Interviewer: The binder covers a patch of loops and short helices on the target, a lipoprotein from Bacillota.

The target's sequence is MALVVLVGLYGCAQQQEPGPQKNTGWTEVAIDTGKAKLLQEEVDNGHRPGLLDPHQVIYEFLEGQLKISGSEVQEIKEVDEKVKGLPEGKVIQVTLHDGKVLQLSLVQPVRKGPTGIWQVEGYRFLK

The 64-residue starting minibinder is NILEKFSDNSFYLRQMFKYMEENGGPMSEEEIKELLRKLLEKHGDYSEKIFQYYLKRFLELLRQ

This is the structural model for those sequences.
Amino acid sequence: MALVVLVGLYGCAQQQEPGPQKNTGWTEVAIDTGKAKLLQEEVDNGHRPGLLDPHQVIYEFLEGQLKISGSEVQEIKEVDEKVKGLPEGKVIQVTLHDGKVLQLSLVQPVRKGPTGIWQVEGYRFLK
Amino acid sequence: NILEKFSDNSFYLRQMFKYMEENGGPMSEEEIKELLRKLLEKHGDYSEKIFQYYLKRFLELLRQ
């Protein structure tokens, strides 16, 4: 007899509080420093060197976190803009084929330079 | 030094150029695709979009 688990409640009463949290700025993405150091060690050992390329990090973030397929991306470009409230980010603008535009702020949380991994520290939709 | 002239080179692009130099000749587009796919898979970075991203960058650099 297969175990069928039916939750007798219809509503996921757990919904995000949508109303008064109007943030016209950036959505912050928490960076786990310990995990970032482990990822950096993997890259230093020859695994996942694509994490050194901000474009690859952007595509992976879009698909994994925002559920935006890379096929929806029309253009990726760096823009001259500092993200308020975020320390040092490289701001990248992504234009989608459907006309949506978003920006991501990327940092190197473990070490700077060509051997440091990139991670997204924030994003915002402009359109 | 060709690699120094491509200030935007990623690990995969550098590996592709290194392979071409070591093998002494131009590669067909099919050979380029197969090598790139294997490199991405070997290092855990393969997806179709990432593959197309590096392929486009590499072919553009070859035209220059």

What does that surface offer?

Designer: Target P49 lies against binder F11, Y12 and H43. Nearby, target R48, D53 and Q56 offer charges and hydrogen bonds, and target H55 and Y59 offer rings to rest against. All structures and binding effects here are computed rather than measured, and may be mistaken.

Interviewer: Is changing the binder's D to T at position 45 harmful or helpful?

Designer: Harmful, the prediction suggests. In a binder loop, D45 forms a salt bridge with target R48 and hydrogen bonds to target Q56 and the G50 backbone. The variant has no reliable bound structure, perhaps because threonine lacks the charge.

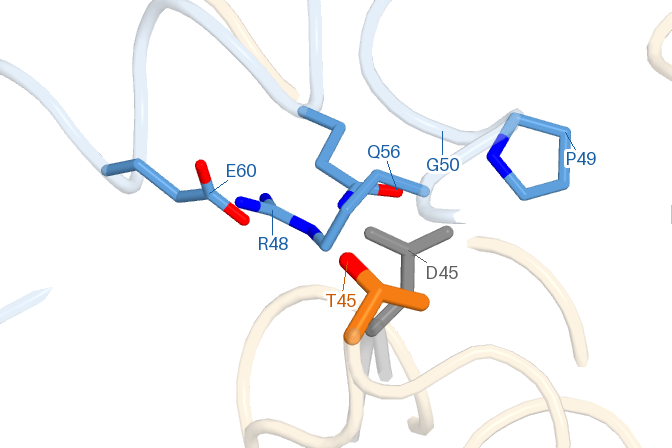
D to T at position 45, with the old side chain gray, the new one orange, and target R48, G50 and Q56 blue. Each close-up shows one of several predicted models, with close polar atoms joined by dashes; the text counts only contacts that most of the models share.

Interviewer: Should I prioritize Y to F at position 54 when choosing binders to make?

Designer: No, predicted binding falls. Binder Y54 hydrogen bonds to target D53 and Q56 from helix 4. Phenylalanine lacks only the hydroxyl, yet the variant cannot be placed confidently, suggesting those bonds matter.

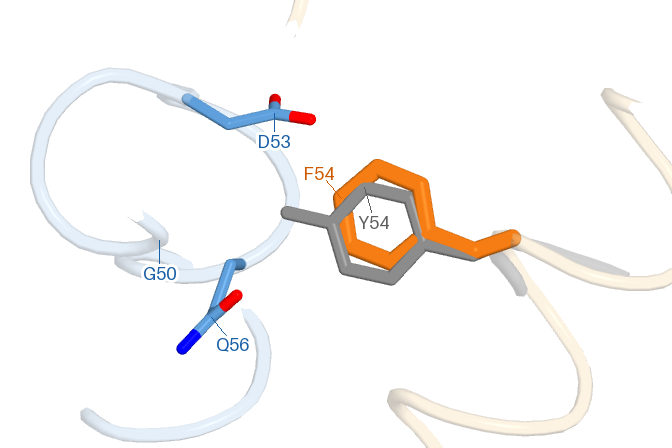
Y to F at position 54, with target G50, D53 and Q56.

Interviewer: What is the expected outcome of Y to V at position 53?

Designer: Probably diminished binding. Binder Y53, also in helix 4, hydrogen bonds to target D53 and leans on target H55 and Y59. Valine presumably cannot span them, though its placement is uncertain.

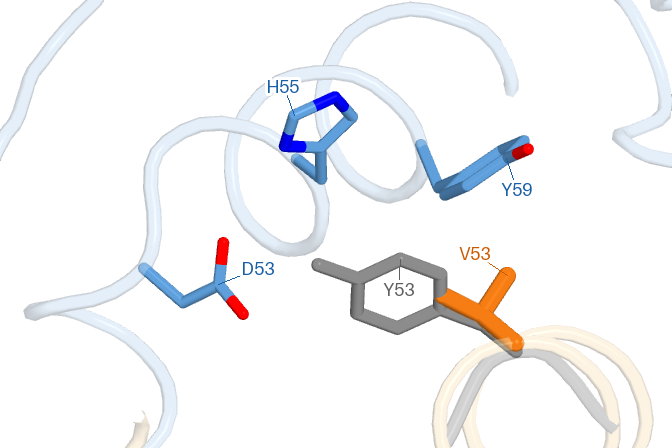
Y to V at position 53, with target D53, H55 and Y59.

Interviewer: Can you tell me whether H to E at position 43 improves or worsens binding?

Designer: It is predicted to worsen it. From helix 3, binder H43 touches target P49 and hydrogen bonds to the target backbone at G46 and R48. No dependable arrangement emerges with glutamate, whose side chain may miss histidine's ability to donate a hydrogen bond.

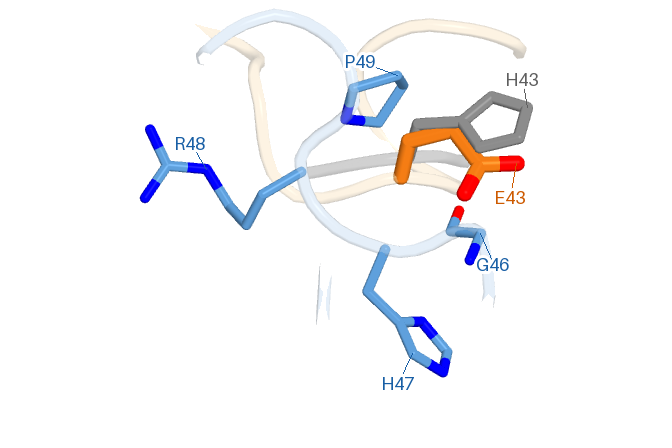
H to E at position 43, with target G46, R48 and P49.

Interviewer: Tighter or looser after Y to R at position 12?

Designer: Looser, as modelled. Binder Y12, in helix 2, rests on target P49. Aromatic rings suit proline, and a flexible, charged arginine is probably a poor replacement, though how this variant sits is unresolved.

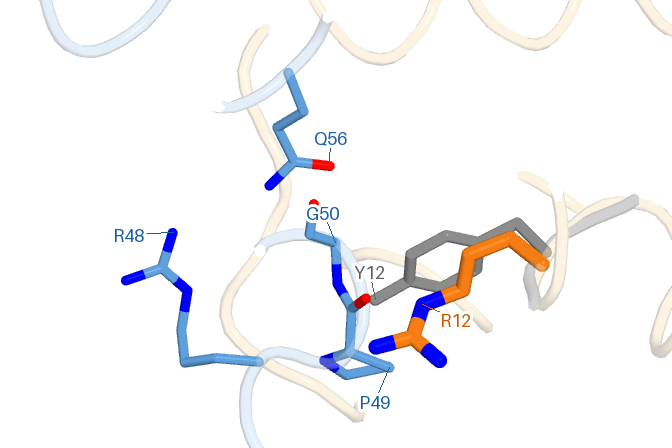
Y to R at position 12, with target R48, P49 and G50.

Interviewer: Does S to L at position 10 help or harm?

Designer: It helps predicted binding, and this variant becomes the incumbent. Serine in this binder loop only grazes target D53, whereas leucine settles against it. The added packing may outweigh the loss of binder R57's salt bridge to that same aspartate.

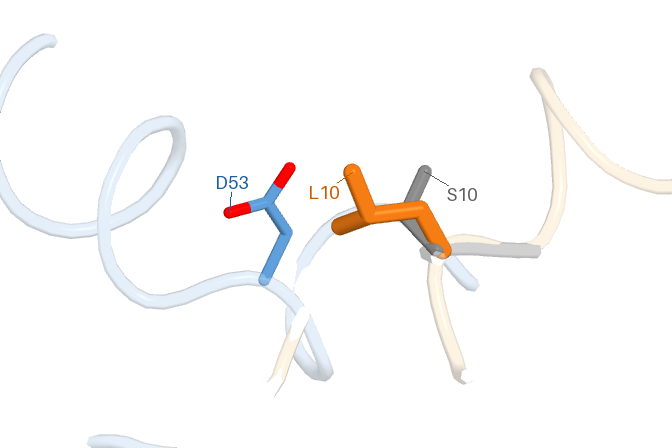
S to L at position 10, with target D53.

Interviewer: Would you prioritize F to H at position 11?

Designer: No, computed binding drops sharply. Binder F11, in helix 2, lies against target P49, and the histidine variant finds no convincing fit. A smaller, more polar ring seems insufficient for this hydrophobic contact.

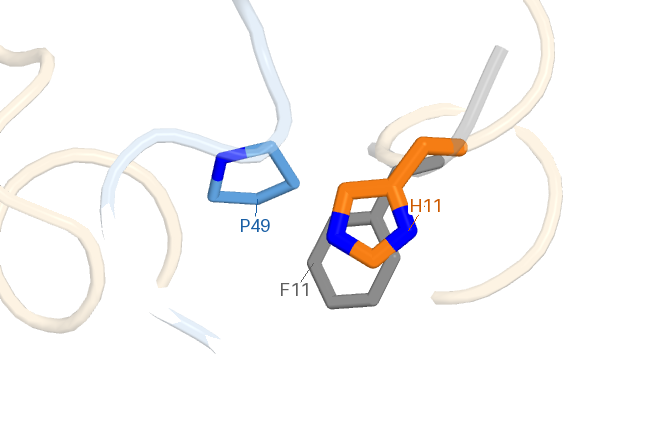
F to H at position 11, with target P49.

Interviewer: What should I expect from G to L at position 44?

Designer: Much weaker predicted binding. The backbone of binder G44 hydrogen bonds to target R48. Leucine may crowd the site or resist a loop shape that glycine allows, but there is no trustworthy structure to decide between these.

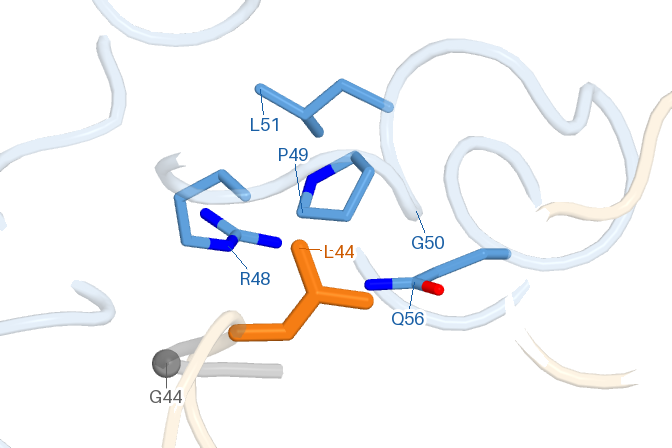
G to L at position 44, with target R48, P49 and G50.

Interviewer: Does K to T at position 49 improve or worsen binding?

Designer: It greatly improves modelled binding, and joins L10 in the incumbent. In helix 4, the binder's lysine touches target Y59 and G70. Threonine keeps the Y59 contact and trades G70 for packing and a hydrogen bond with target E63. Binder I50 also gains contact with target E60, while binder L3 and F6 leave target H55 and P54, respectively, and binder Y53 loses a hydrogen bond to that histidine. Helix 4 may be seating better overall.

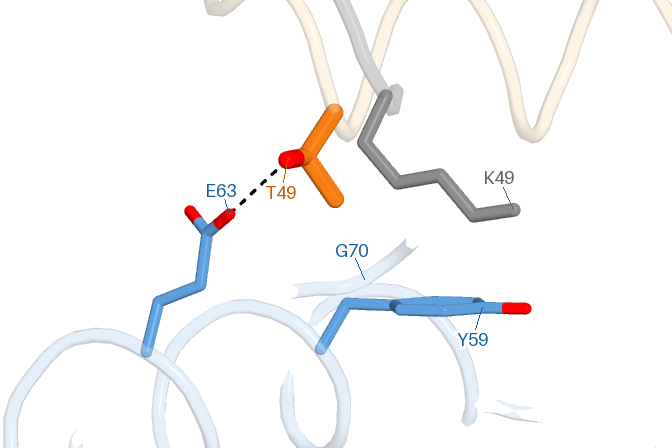
K to T at position 49, with target Y59, E63 and G70.

Interviewer: Tighter or looser with K to E at position 42?

Designer: Neither, really, in the prediction, so the incumbent stays. Neither side chain holds a contact with the target from this helix 3 site. Binder F6 regains contact with target P54, without evident benefit.

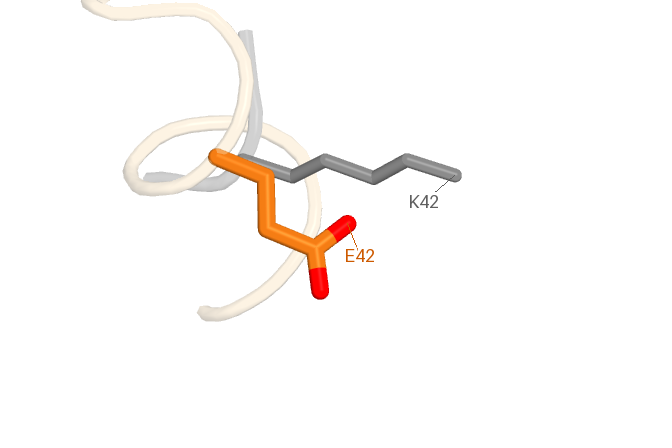
K to E at position 42, with no target residue close enough to draw.

Interviewer: Is D to A at position 8 harmful or helpful?

Designer: Apparently neither, as computed, so it is not kept. The aspartate in this binder loop has no lasting target partner, and alanine merely brushes target P114.

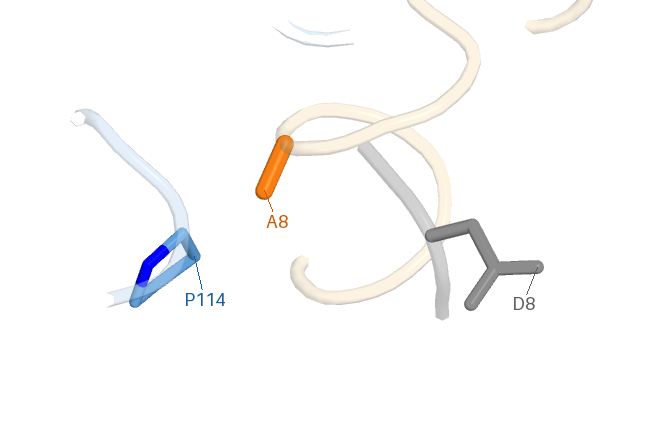
D to A at position 8, with target P114.

Interviewer: Should Y to L at position 54 be a priority?

Designer: No, binding is expected to fall. Leucine loses the hydrogen bonds to target D53 and Q56 and makes no stable contact instead. Like phenylalanine earlier, it points to the value of tyrosine's hydroxyl.

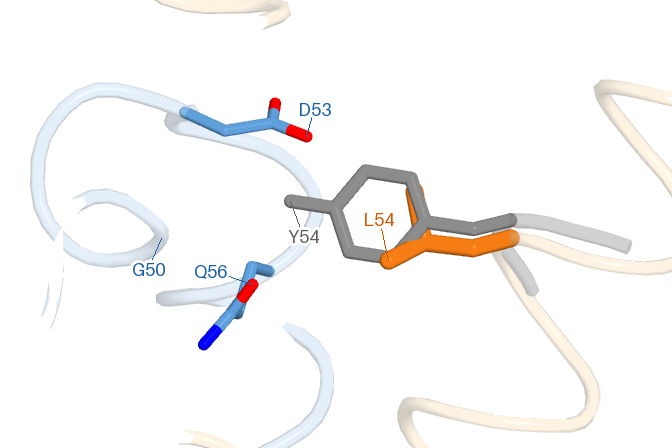
Y to L at position 54, with target G50, D53 and Q56.

Interviewer: What is the expected result of Q to K at position 15?

Designer: Probably unchanged binding, and the incumbent stands. Neither residue engages the target consistently from helix 2, so the added charge seems to have no partner.

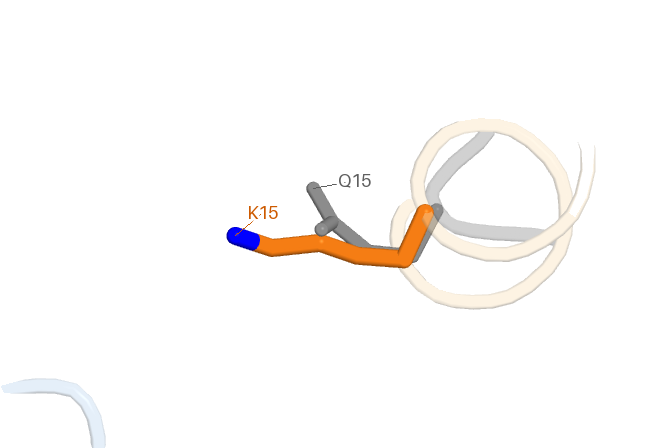
Q to K at position 15, with no target residue near enough to show.

Interviewer: Can you say whether D to Y at position 45 improves or worsens binding?

Designer: It worsens predicted binding severely, leaving no credible bound arrangement. Tyrosine cannot reproduce aspartate's salt bridge to target R48, and its bulk may disrupt the bonds to target G50 and Q56. Both it and threonine remove the negative charge, a plausible common cause.

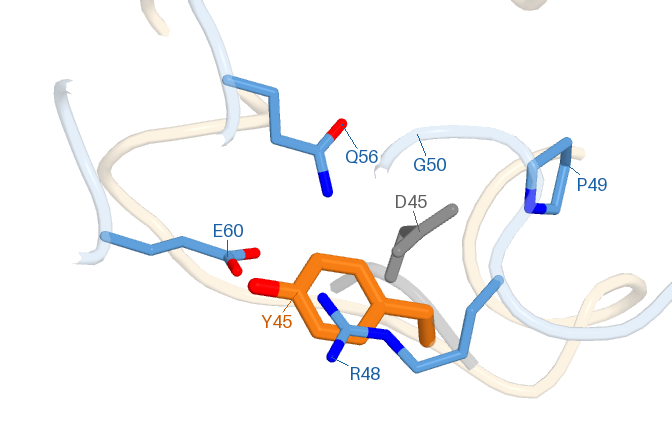
D to Y at position 45, with target R48, G50 and Q56.

Interviewer: Tighter or looser after H to D at position 43?

Designer: Looser, by prediction. Aspartate retains the backbone bond to target R48 and the contact with target P49, but loses the hydrogen bond to target G46. Together with glutamate, this suggests the site prefers a donor to an acid.

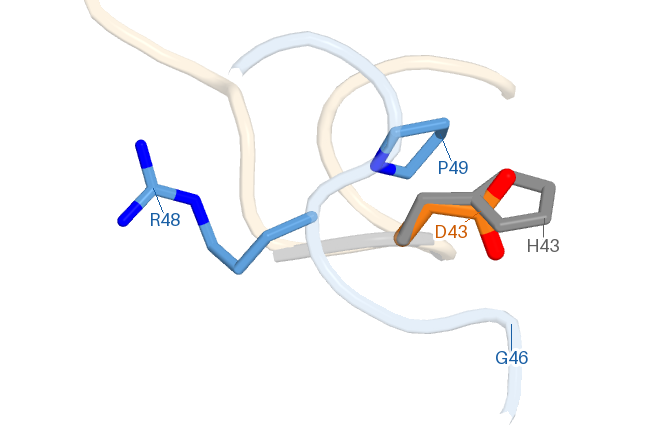
H to D at position 43, with target G46, R48 and P49.

Interviewer: Is Y to A at position 12 helpful or harmful?

Designer: Very harmful to modelled binding. Alanine gives up the contact with target P49, and the binder shifts. Binder I50 now meets target Y59 and binder Y53 hydrogen bonds to target H55, but these apparently cannot make up for the missing ring.

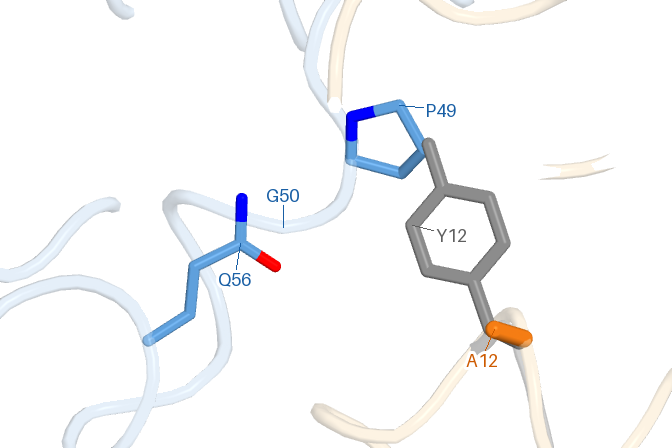
Y to A at position 12, with target P49, G50 and Q56.

Interviewer: Should I prioritize I to K at position 50?

Designer: No, predicted binding falls steeply. Like isoleucine, lysine lies against target Q56 and E60 from helix 4. It adds a salt bridge to E60 but brings its positive charge close to target R48. That repulsion, or the cost of partly burying a charge, may outweigh the bridge.

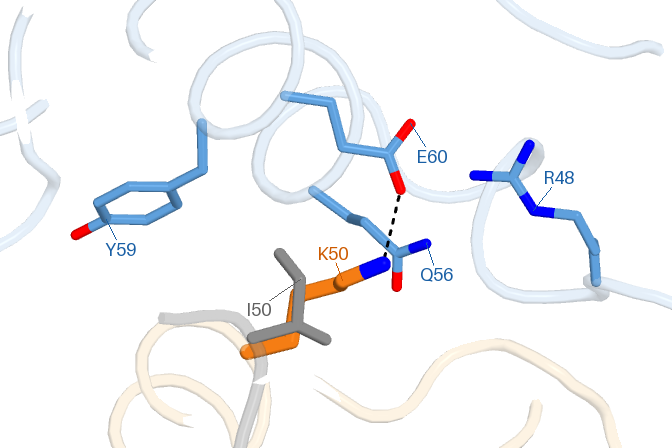
I to K at position 50, with target R48, Q56 and E60.

Interviewer: What outcome is expected for Y to N at position 53?

Designer: Probably reduced binding. Asparagine still touches target Y59 but loses tyrosine's contacts with target D53 and H55, and binder R57's restored salt bridge to target D53 does not compensate. As with valine, the side chain seems too short.

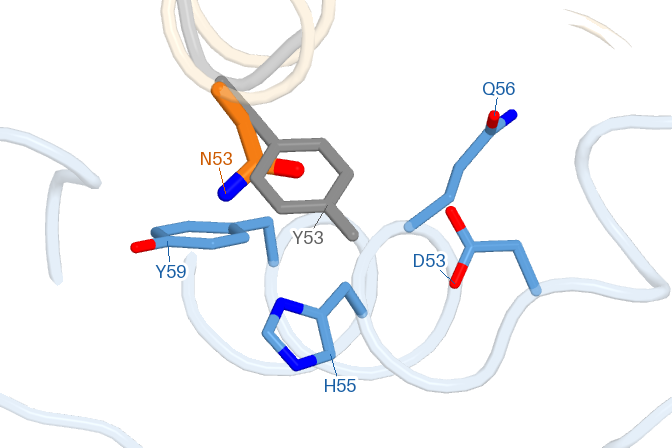
Y to N at position 53, with target D53, H55 and Y59.

Interviewer: Which design comes out best overall?

Designer: The incumbent with two substitutions, S to L at position 10 and K to T at position 49. It is predicted to bind far better than the start, with a confidently modelled interface.

Its sequence is NILEKFSDNLFYLRQMFKYMEENGGPMSEEEIKELLRKLLEKHGDYSETIFQYYLKRFLELLRQ

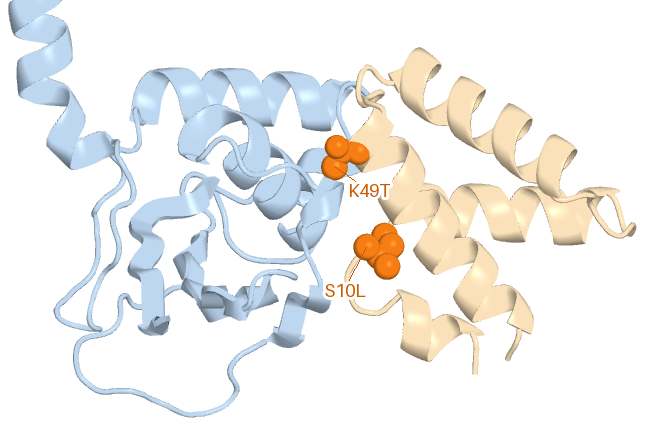
The whole final complex, with the target pale blue, the binder pale orange, and binder L10 and T49 as orange spheres.

Interviewer: So what does this target want from a binder?

Designer: The predictions favor large aromatic side chains at binder positions 11 and 12, against target P49. They favor histidine, glycine and aspartate at binder positions 43 to 45, to bond with the target backbone and pair with target R48. Binder positions 53 and 54 do best with tyrosines, whose hydroxyls reach target D53. Binder L10 adds packing on that aspartate, T49 supplies a small hydrogen-bonding partner for target E63, and I50 provides an uncharged surface for target Q56 and E60.

They argue against shrinking those rings or removing their hydroxyls, and, on the binder, against an acid at 43, bulk at 44, losing the charge at 45 or adding a positive one at 50. The substitutions at binder positions 8, 15 and 42, which scarcely meet the target, make little predicted difference.